The target is a bacterial PIN domain-containing protein.

Target sequence: MKAVLLDSDIILDAMSDRIPFSDDAIRILNLCERREIHGLTTPVILSNLYYILRRLGMKHTHILDHFRNLLTNILFDIVEIDKKSILEAIDSDFSDFEDAIQNYSAEQHPEISIIITRNTKDYKESNIAVMSPKEFLNSLM

Starting nanobody, numbered sequentially along its chain: EVQLVESGGGLVQTGDSLRLSCAASGSTSLIVSMAWFRQAPGKQRELVARVRSDGSTDYADFAKVRFTISRDTAKQTVYLQMSSLRPEDTAVYYCAVRNSLRRYWGQGTQVTVSS

Predicted starting complex, target first:
Amino acid sequence: MKAVLLDSDIILDAMSDRIPFSDDAIRILNLCERREIHGLTTPVILSNLYYILRRLGMKHTHILDHFRNLLTNILFDIVEIDKKSILEAIDSDFSDFEDAIQNYSAEQHPEISIIITRNTKDYKESNIAVMSPKEFLNSLM
Amino acid sequence: EVQLVESGGGLVQTGDSLRLSCAASGSTSLIVSMAWFRQAPGKQRELVARVRSDGSTDYADFAKVRFTISRDTAKQTVYLQMSSLRPEDTAVYYCAVRNSLRRYWGQGTQVTVSS
Repeated sequence: MKAVLLDSDIILDAMSDRIPFSDDAIRILNLCERREIHGLTTPVILSNLYYILRRLGMKHTHILDHFRNLLTNILFDIVEIDKKSILEAIDSDFSDFEDAIQNYSAEQHPEISIIITRNTKDYKESNIAVMSPKEFLNSLM
Repeated sequence: EVQLVESGGGLVQTGDSLRLSCAASGSTSLIVSMAWFRQAPGKQRELVARVRSDGSTDYADFAKVRFTISRDTAKQTVYLQMSSLRPEDTAVYYCAVRNSLRRYWGQGTQVTVSS
């Protein structure tokens, strides 16, 4: 059973039906719901998603309904962010501090082996596999 | 589960207008977009128009001028107003709705435009 970290762009693509990316994102979330893979995300990603969805005009209560469905039916778990992973992010060569935090929290997690993101270049310093949605789906064939 | 009921198809003449309707029922609170697709004989199914939950729309190039998608959020119903119909618009038109996991399809409604 593969455990994967889903970057915010994957979840956003599915929730906003963003063409051309939404089809691959939805396929990955479908695998998570069926427990064919274990999908995880972070509290920081959820907070960023809320902000973005409000900017796109989605109502507060609808966002929370989507988050409840995501957490209850789709995601396996939330990755904890601790002082150690933040210190590793501070000391890293990542150019984006939030990406560093996501990366080191994922690396610390005992089961996560893959980060799925459309921005694979942003994770070039990662010690675990980083794949685009299409690369990940192709790897399952 | 989401159930879709389509209506409004039929046989019309070149230059006519036609309005397609699709009502969604069931678990509709998580719908993120509603759309119309079409499939002519021997061709792949193609997007005609989409409306997202934020009200934004996408149109295929062939539809931008002649077709209008709209929705009634209270009824969870999506409409396609088709104007200036041409024989090449002949196709089965499918309603589609999407949540973050699945796309649901209607059974399709035939639109036939005679010359």

All structures and outcomes here are computed predictions rather than experimental measurements.

Problem. What does Leu101→Glu, in the binder's CDR3 loop, do to the starting design?

Solution. Predicted affinity falls. Neither design can be placed reliably on the target, so contacts cannot explain the loss. The starting design remains the running best.

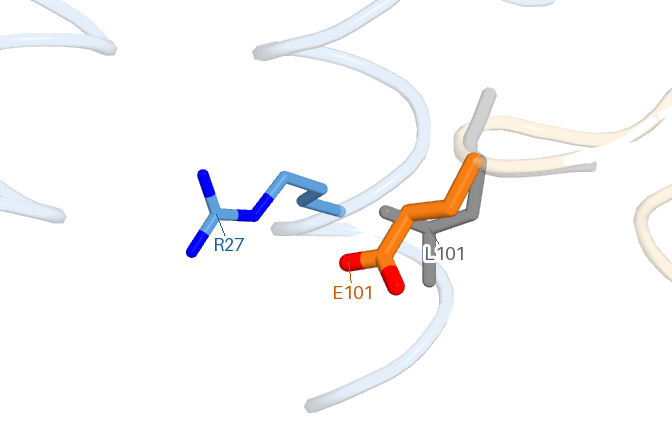
Leu101→Glu near target Arg27, with the old binder laid onto the new pose, the old side chain gray, the new one orange and target residues blue. Here and below, any dashes link polar atoms that lie close in one sampled model; the text follows the consensus of the predictions, so the two can differ.

Problem. How does Asp58→Asn, which removes a negative charge from CDR2, compare?

Solution. Predicted affinity is about the same. The binder still has no well-defined position on the target, and the swap is dropped.

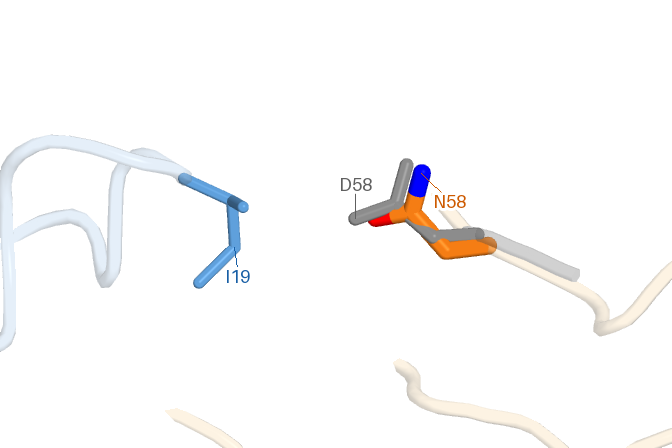
Asp58→Asn, shown with target Ile19.

Problem. What follows from Val32→Tyr in CDR1?

Solution. This mutant is a poorer predicted binder. Its placement remains uncertain, so the loss cannot be traced to any contact of the larger, aromatic side chain.

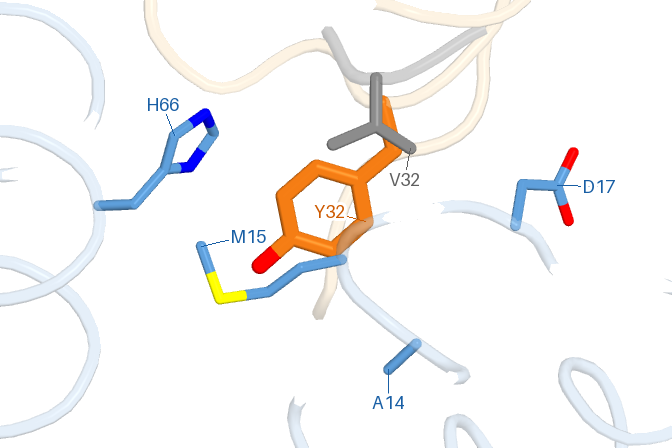
Val32→Tyr with target Ala14, Met15, Asp17 and His66.

Problem. How does Leu101→Ile in CDR3 fare?

Solution. Predicted affinity rises, and the mutant becomes the running best. The binder now adopts a well-defined pose. Ile101 rests against target Leu29, Asn30, Glu33 and Ile74, and its backbone hydrogen-bonds to Asn30. Leucine and isoleucine are hydrophobic and equal in size, so branching closer to the backbone probably suits this helical surface.

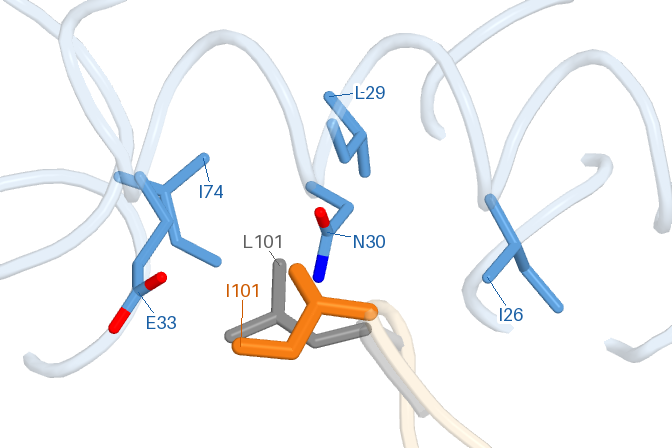
Leu101→Ile with target Ile26, Leu29, Asn30, Glu33 and Ile74.

Problem. What is the effect of Arg52→His in CDR2?

Solution. The swap is expected to reduce affinity. Arginine hydrogen-bonds to the backbone of target Asp17, whereas histidine bonds to that of Ser16 and lies against Asp17. Arginine's reach and positive charge may better suit this acidic spot.

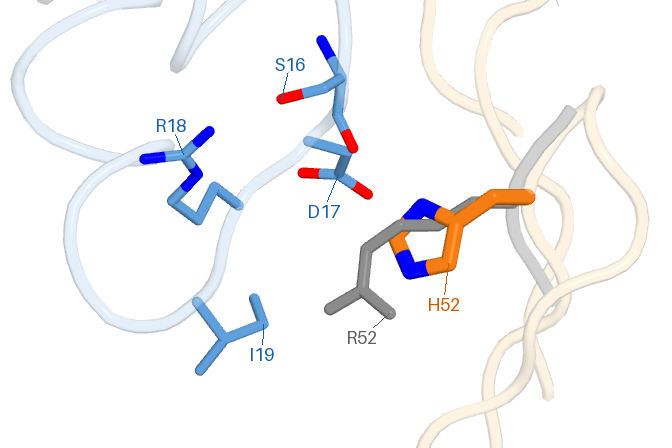
Arg52→His with target Ser16, Asp17, Arg18 and Ile19.

Problem. Does Ser100→Trp in CDR3 help or hurt?

Solution. It brings a predicted loss. Serine touches target Ala14, while tryptophan spreads across Ile11, Met15, Leu29, His66, Leu70 and Ile74 and hydrogen-bonds to His66. Despite this wider contact, its bulk may keep the loop from seating well.

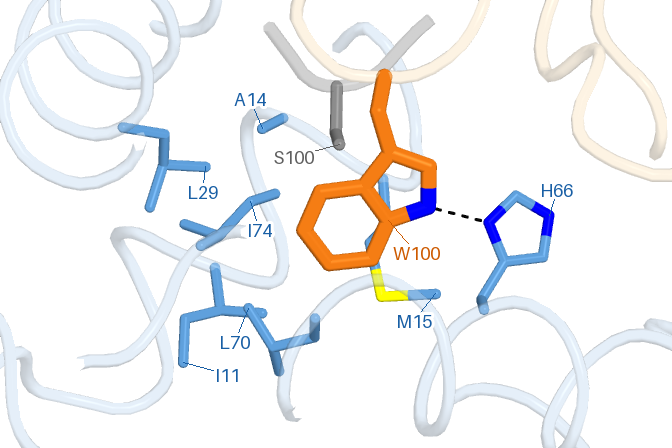
Ser100→Trp with target Ile11, Ala14, Met15, Leu29, His66, Leu70 and Ile74.

Problem. What happens with Arg50→Ile in CDR2?

Solution. Predicted affinity hardly moves, so Arg50 stays. A salt bridge to target Asp17 gives way to hydrophobic contact with Ile19, and binder Ser100 loses contact with target Ala14. The new packing may roughly offset these losses.

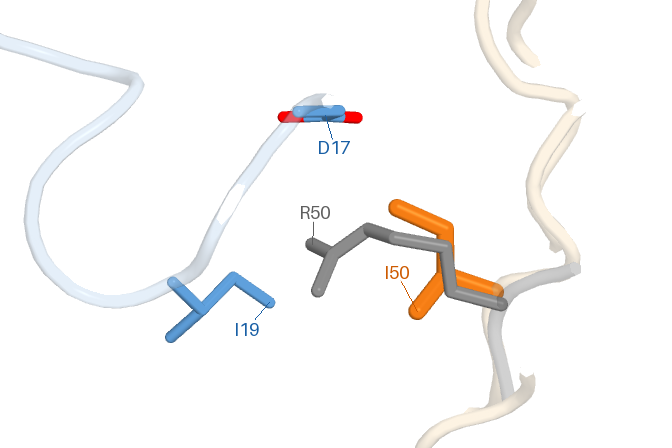
Arg50→Ile beside target Asp17 and Ile19.

Problem. How does the binder respond to Ser33→Asn in CDR1?

Solution. Predicted affinity falls sharply. Serine sits against target Asp17 and hydrogen-bonds to it, but with asparagine the binder has no dependable pose. A small hydroxyl probably fits beside the carboxylate where a larger amide cannot.

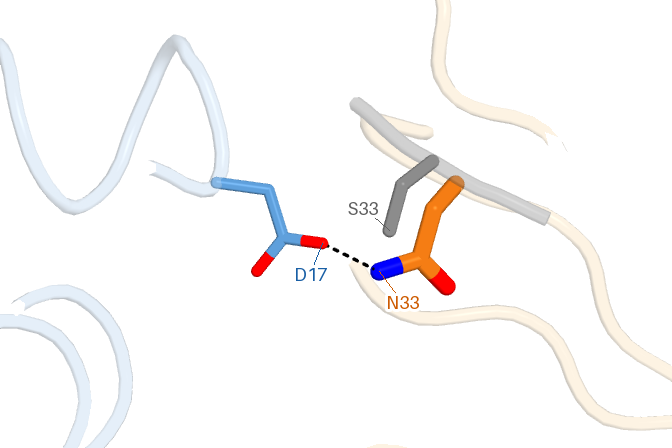
Ser33→Asn, shown with target Asp17.

Problem. What does Arg103→Tyr in CDR3 change?

Solution. Predicted affinity stays about level, and the swap is not kept. Arginine only grazes target Asp23, whereas tyrosine hydrogen-bonds to it. Binder Arg98 gains contact with target Asp17, while binder Ser100 loses target Ala14. These changes appear to balance out.

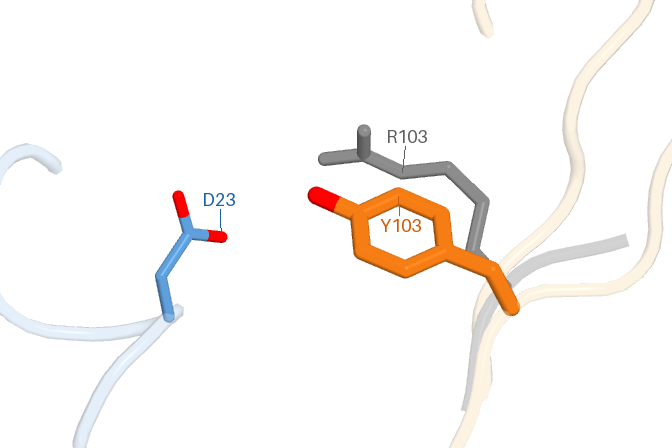
Arg103→Tyr beside target Asp23.

Problem. How does Ser33→Arg in CDR1 compare with the running best?

Solution. It is a far poorer predicted binder. Serine's hydrogen bond to target Asp17 is given up, and the pose becomes uncertain. Arginine could in principle pair with aspartate, so this result and the asparagine mutant suggest that size matters more than charge here.

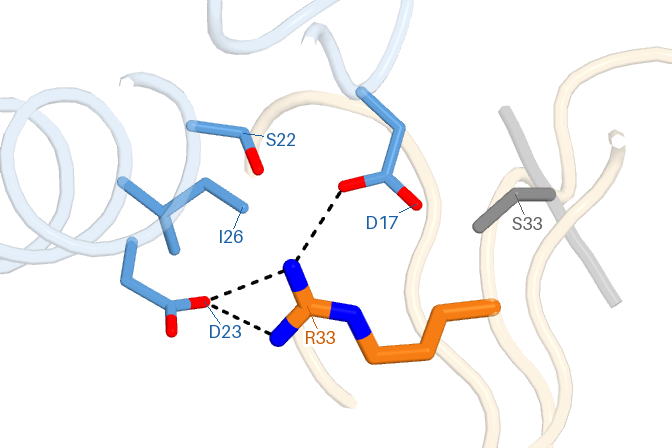
Ser33→Arg with target Asp17, Ser22, Asp23 and Ile26.

Problem. What comes of Ile101→Phe in CDR3?

Solution. Predicted affinity is lower. Isoleucine fits against target Leu29, Asn30, Glu33 and Ile74, while phenylalanine leaves the placement unresolved, as do leucine and glutamate. The patch seems to need a particular shape as well as hydrophobicity.

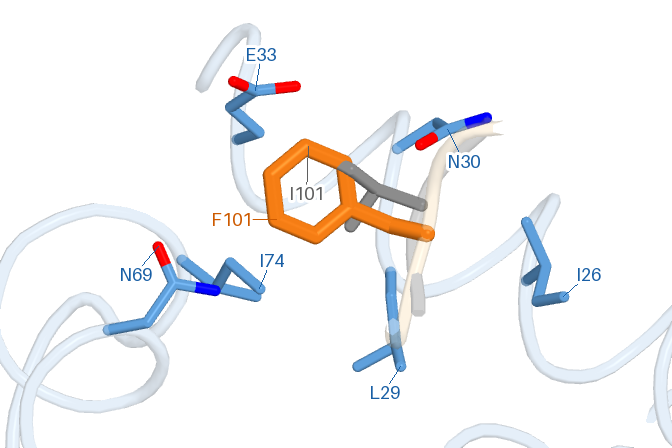
Ile101→Phe with target Ile26, Leu29, Asn30, Glu33, Asn69 and Ile74.

Problem. What is the effect of Asp54→Phe in CDR2?

Solution. The predicted gain is large, making this the running best. Aspartate scarcely reaches target Leu56, but phenylalanine lies against Ser16, Leu56, Gly57 and Met58. An aromatic ring likely suits this mostly nonpolar patch better than a charge does. Elsewhere, binder Val32 gains contact with target Ser16 and Asp17, and binder Ser100 loses target Ala14.

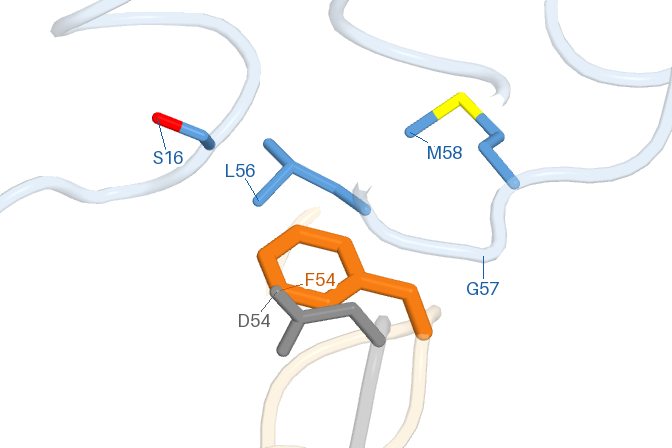
Asp54→Phe with target Ser16, Leu56, Gly57 and Met58.

Problem. How does Asp58→Gln in CDR2 fare?

Solution. Predicted affinity is much lower. Both side chains merely brush target Ile19. Binder Val32 loses target Ser16 and Asp17, while binder Ser100 regains target Ala14. These shifts do not readily explain so large a loss. Charge alone is a doubtful cause too, since asparagine makes little difference in the starting design.

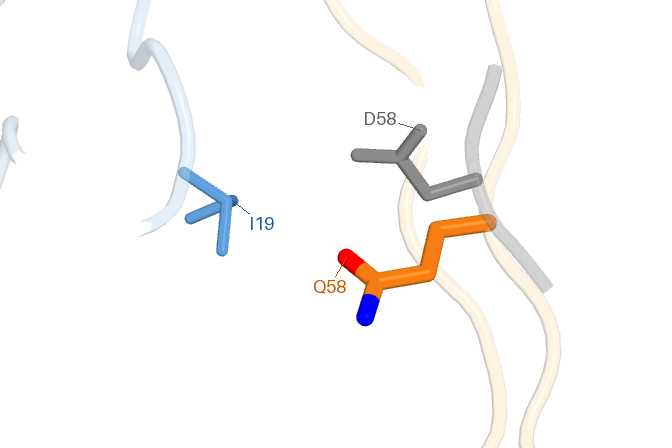
Asp58→Gln near target Ile19.

Problem. Does Ser53→His in CDR2 help or hurt?

Solution. It is expected to reduce affinity. Serine makes only glancing contact with target Met58, while histidine presses against Met58 and His62 and hydrogen-bonds to the latter. The added contacts leave the loss unexplained.

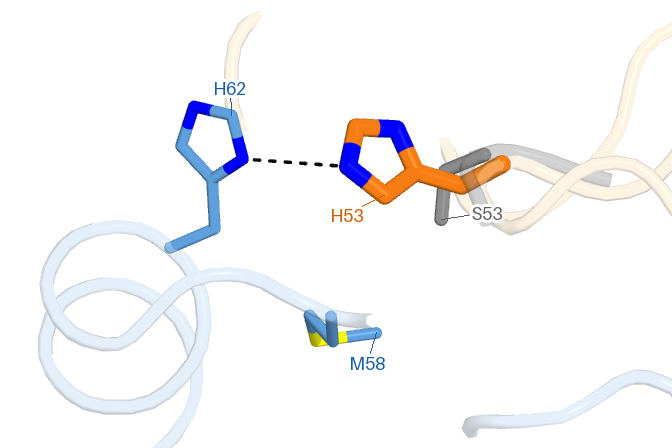
Ser53→His beside target Met58 and His62.

Problem. What follows from Ser100→Gly in CDR3?

Solution. The swap is expected to enhance affinity and joins the running best. Serine by now only skims target Ala14, Met15, Ile26, Leu29 and Ile74, and glycine just brushes His66. The backbones of binder Ser29 and Ile31 gain hydrogen bonds to target His62, although binder Val32 loses target Ser16 and binder Ile101 loses its bond to target Asn30. A smaller, more flexible residue may let the loops resettle, consistent with the loss from tryptophan.

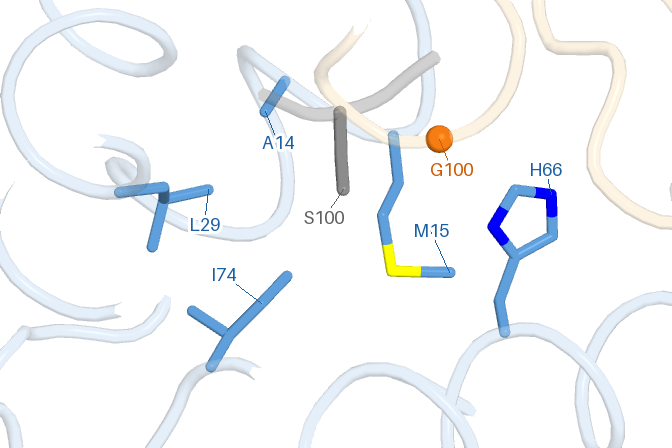
Ser100→Gly with target Ala14, Met15, Leu29, His66 and Ile74.

Problem. What happens with Arg52→Thr in CDR2?

Solution. A large predicted loss results. Arginine now hydrogen-bonds to the backbones of target Ser16 and Asp17 and leans on Asp17, while threonine hardly reaches either. CDR1's bonds to target His62 vanish, as does binder Phe54's contact with target Gly57. A new salt bridge from binder Arg98 to target Asp23 does not compensate. As with histidine, the shorter side chain probably cannot replace arginine as an anchor.

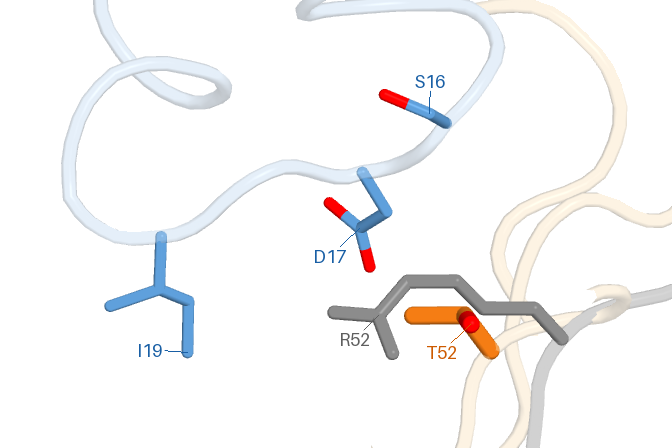
Arg52→Thr with target Ser16, Asp17 and Ile19.

Problem. How does Phe54→Leu in CDR2 compare?

Solution. Predicted affinity falls, so Phe54 stays. Leucine keeps contact with target Ser16, Leu56 and Met58 but misses Gly57, and CDR1's backbone bonds to target His62 are lost. The broader ring may both cover the patch and help position the neighbouring loop.

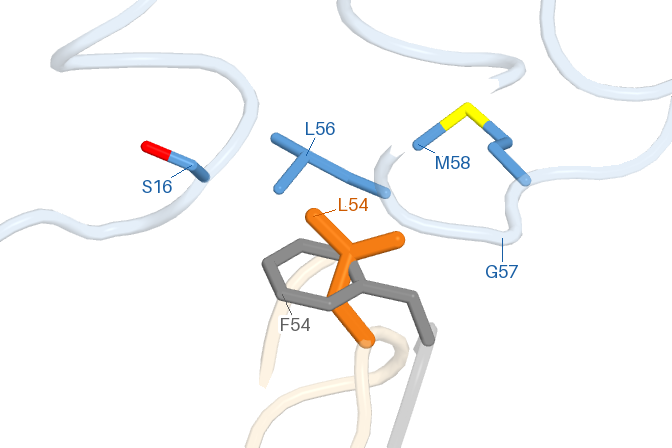
Phe54→Leu with target Ser16, Leu56, Gly57 and Met58.

The best design overall combines Leu101→Ile, Asp54→Phe and Ser100→Gly. It has a confidently modelled interface and is a far better predicted binder than the start.

Final sequence: EVQLVESGGGLVQTGDSLRLSCAASGSTSLIVSMAWFRQAPGKQRELVARVRSFGSTDYADFAKVRFTISRDTAKQTVYLQMSSLRPEDTAVYYCAVRNGIRRYWGQGTQVTVSS

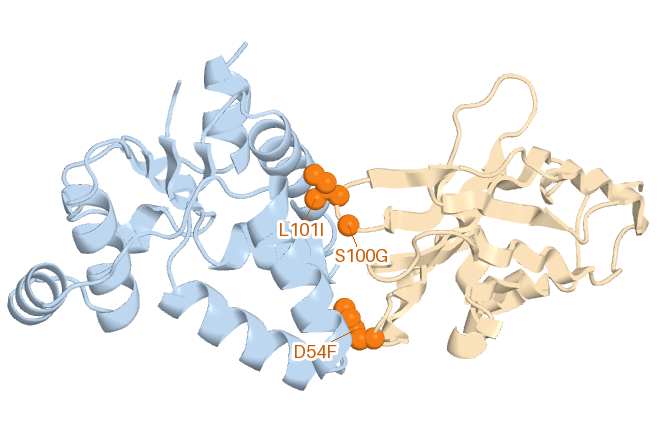
The final complex, with the target pale blue, the binder pale orange and side chains that differ from the start as orange spheres.

The predictions favor a binder that surrounds target Asp17 with polar partners: a small hydroxyl at Ser33, a long hydrogen-bond donor at Arg52, and salt bridges from Arg50 and Arg98. Position 50 also tolerates isoleucine. Two hydrophobic anchors accompany this cluster: an aromatic ring at 54 against target Leu56, Gly57 and Met58, and isoleucine at 101 against target Leu29 and Ile74. Glycine is favored at 100, with the CDR1 backbone bonding to target His62. Binder Leu30 meets target Asp65, His66 and Asn69, and binder Arg102 pairs with target Glu33, though no swap tests these two positions or Arg98.

The predictions disfavor larger residues at binder positions 33 and 100, shorter ones at 52, aspartate or leucine at 54, and leucine, glutamate or phenylalanine at 101. Tyr32, His53 and Gln58 are also best avoided. Side chains that fit their sites appear to matter more than those that simply add contacts.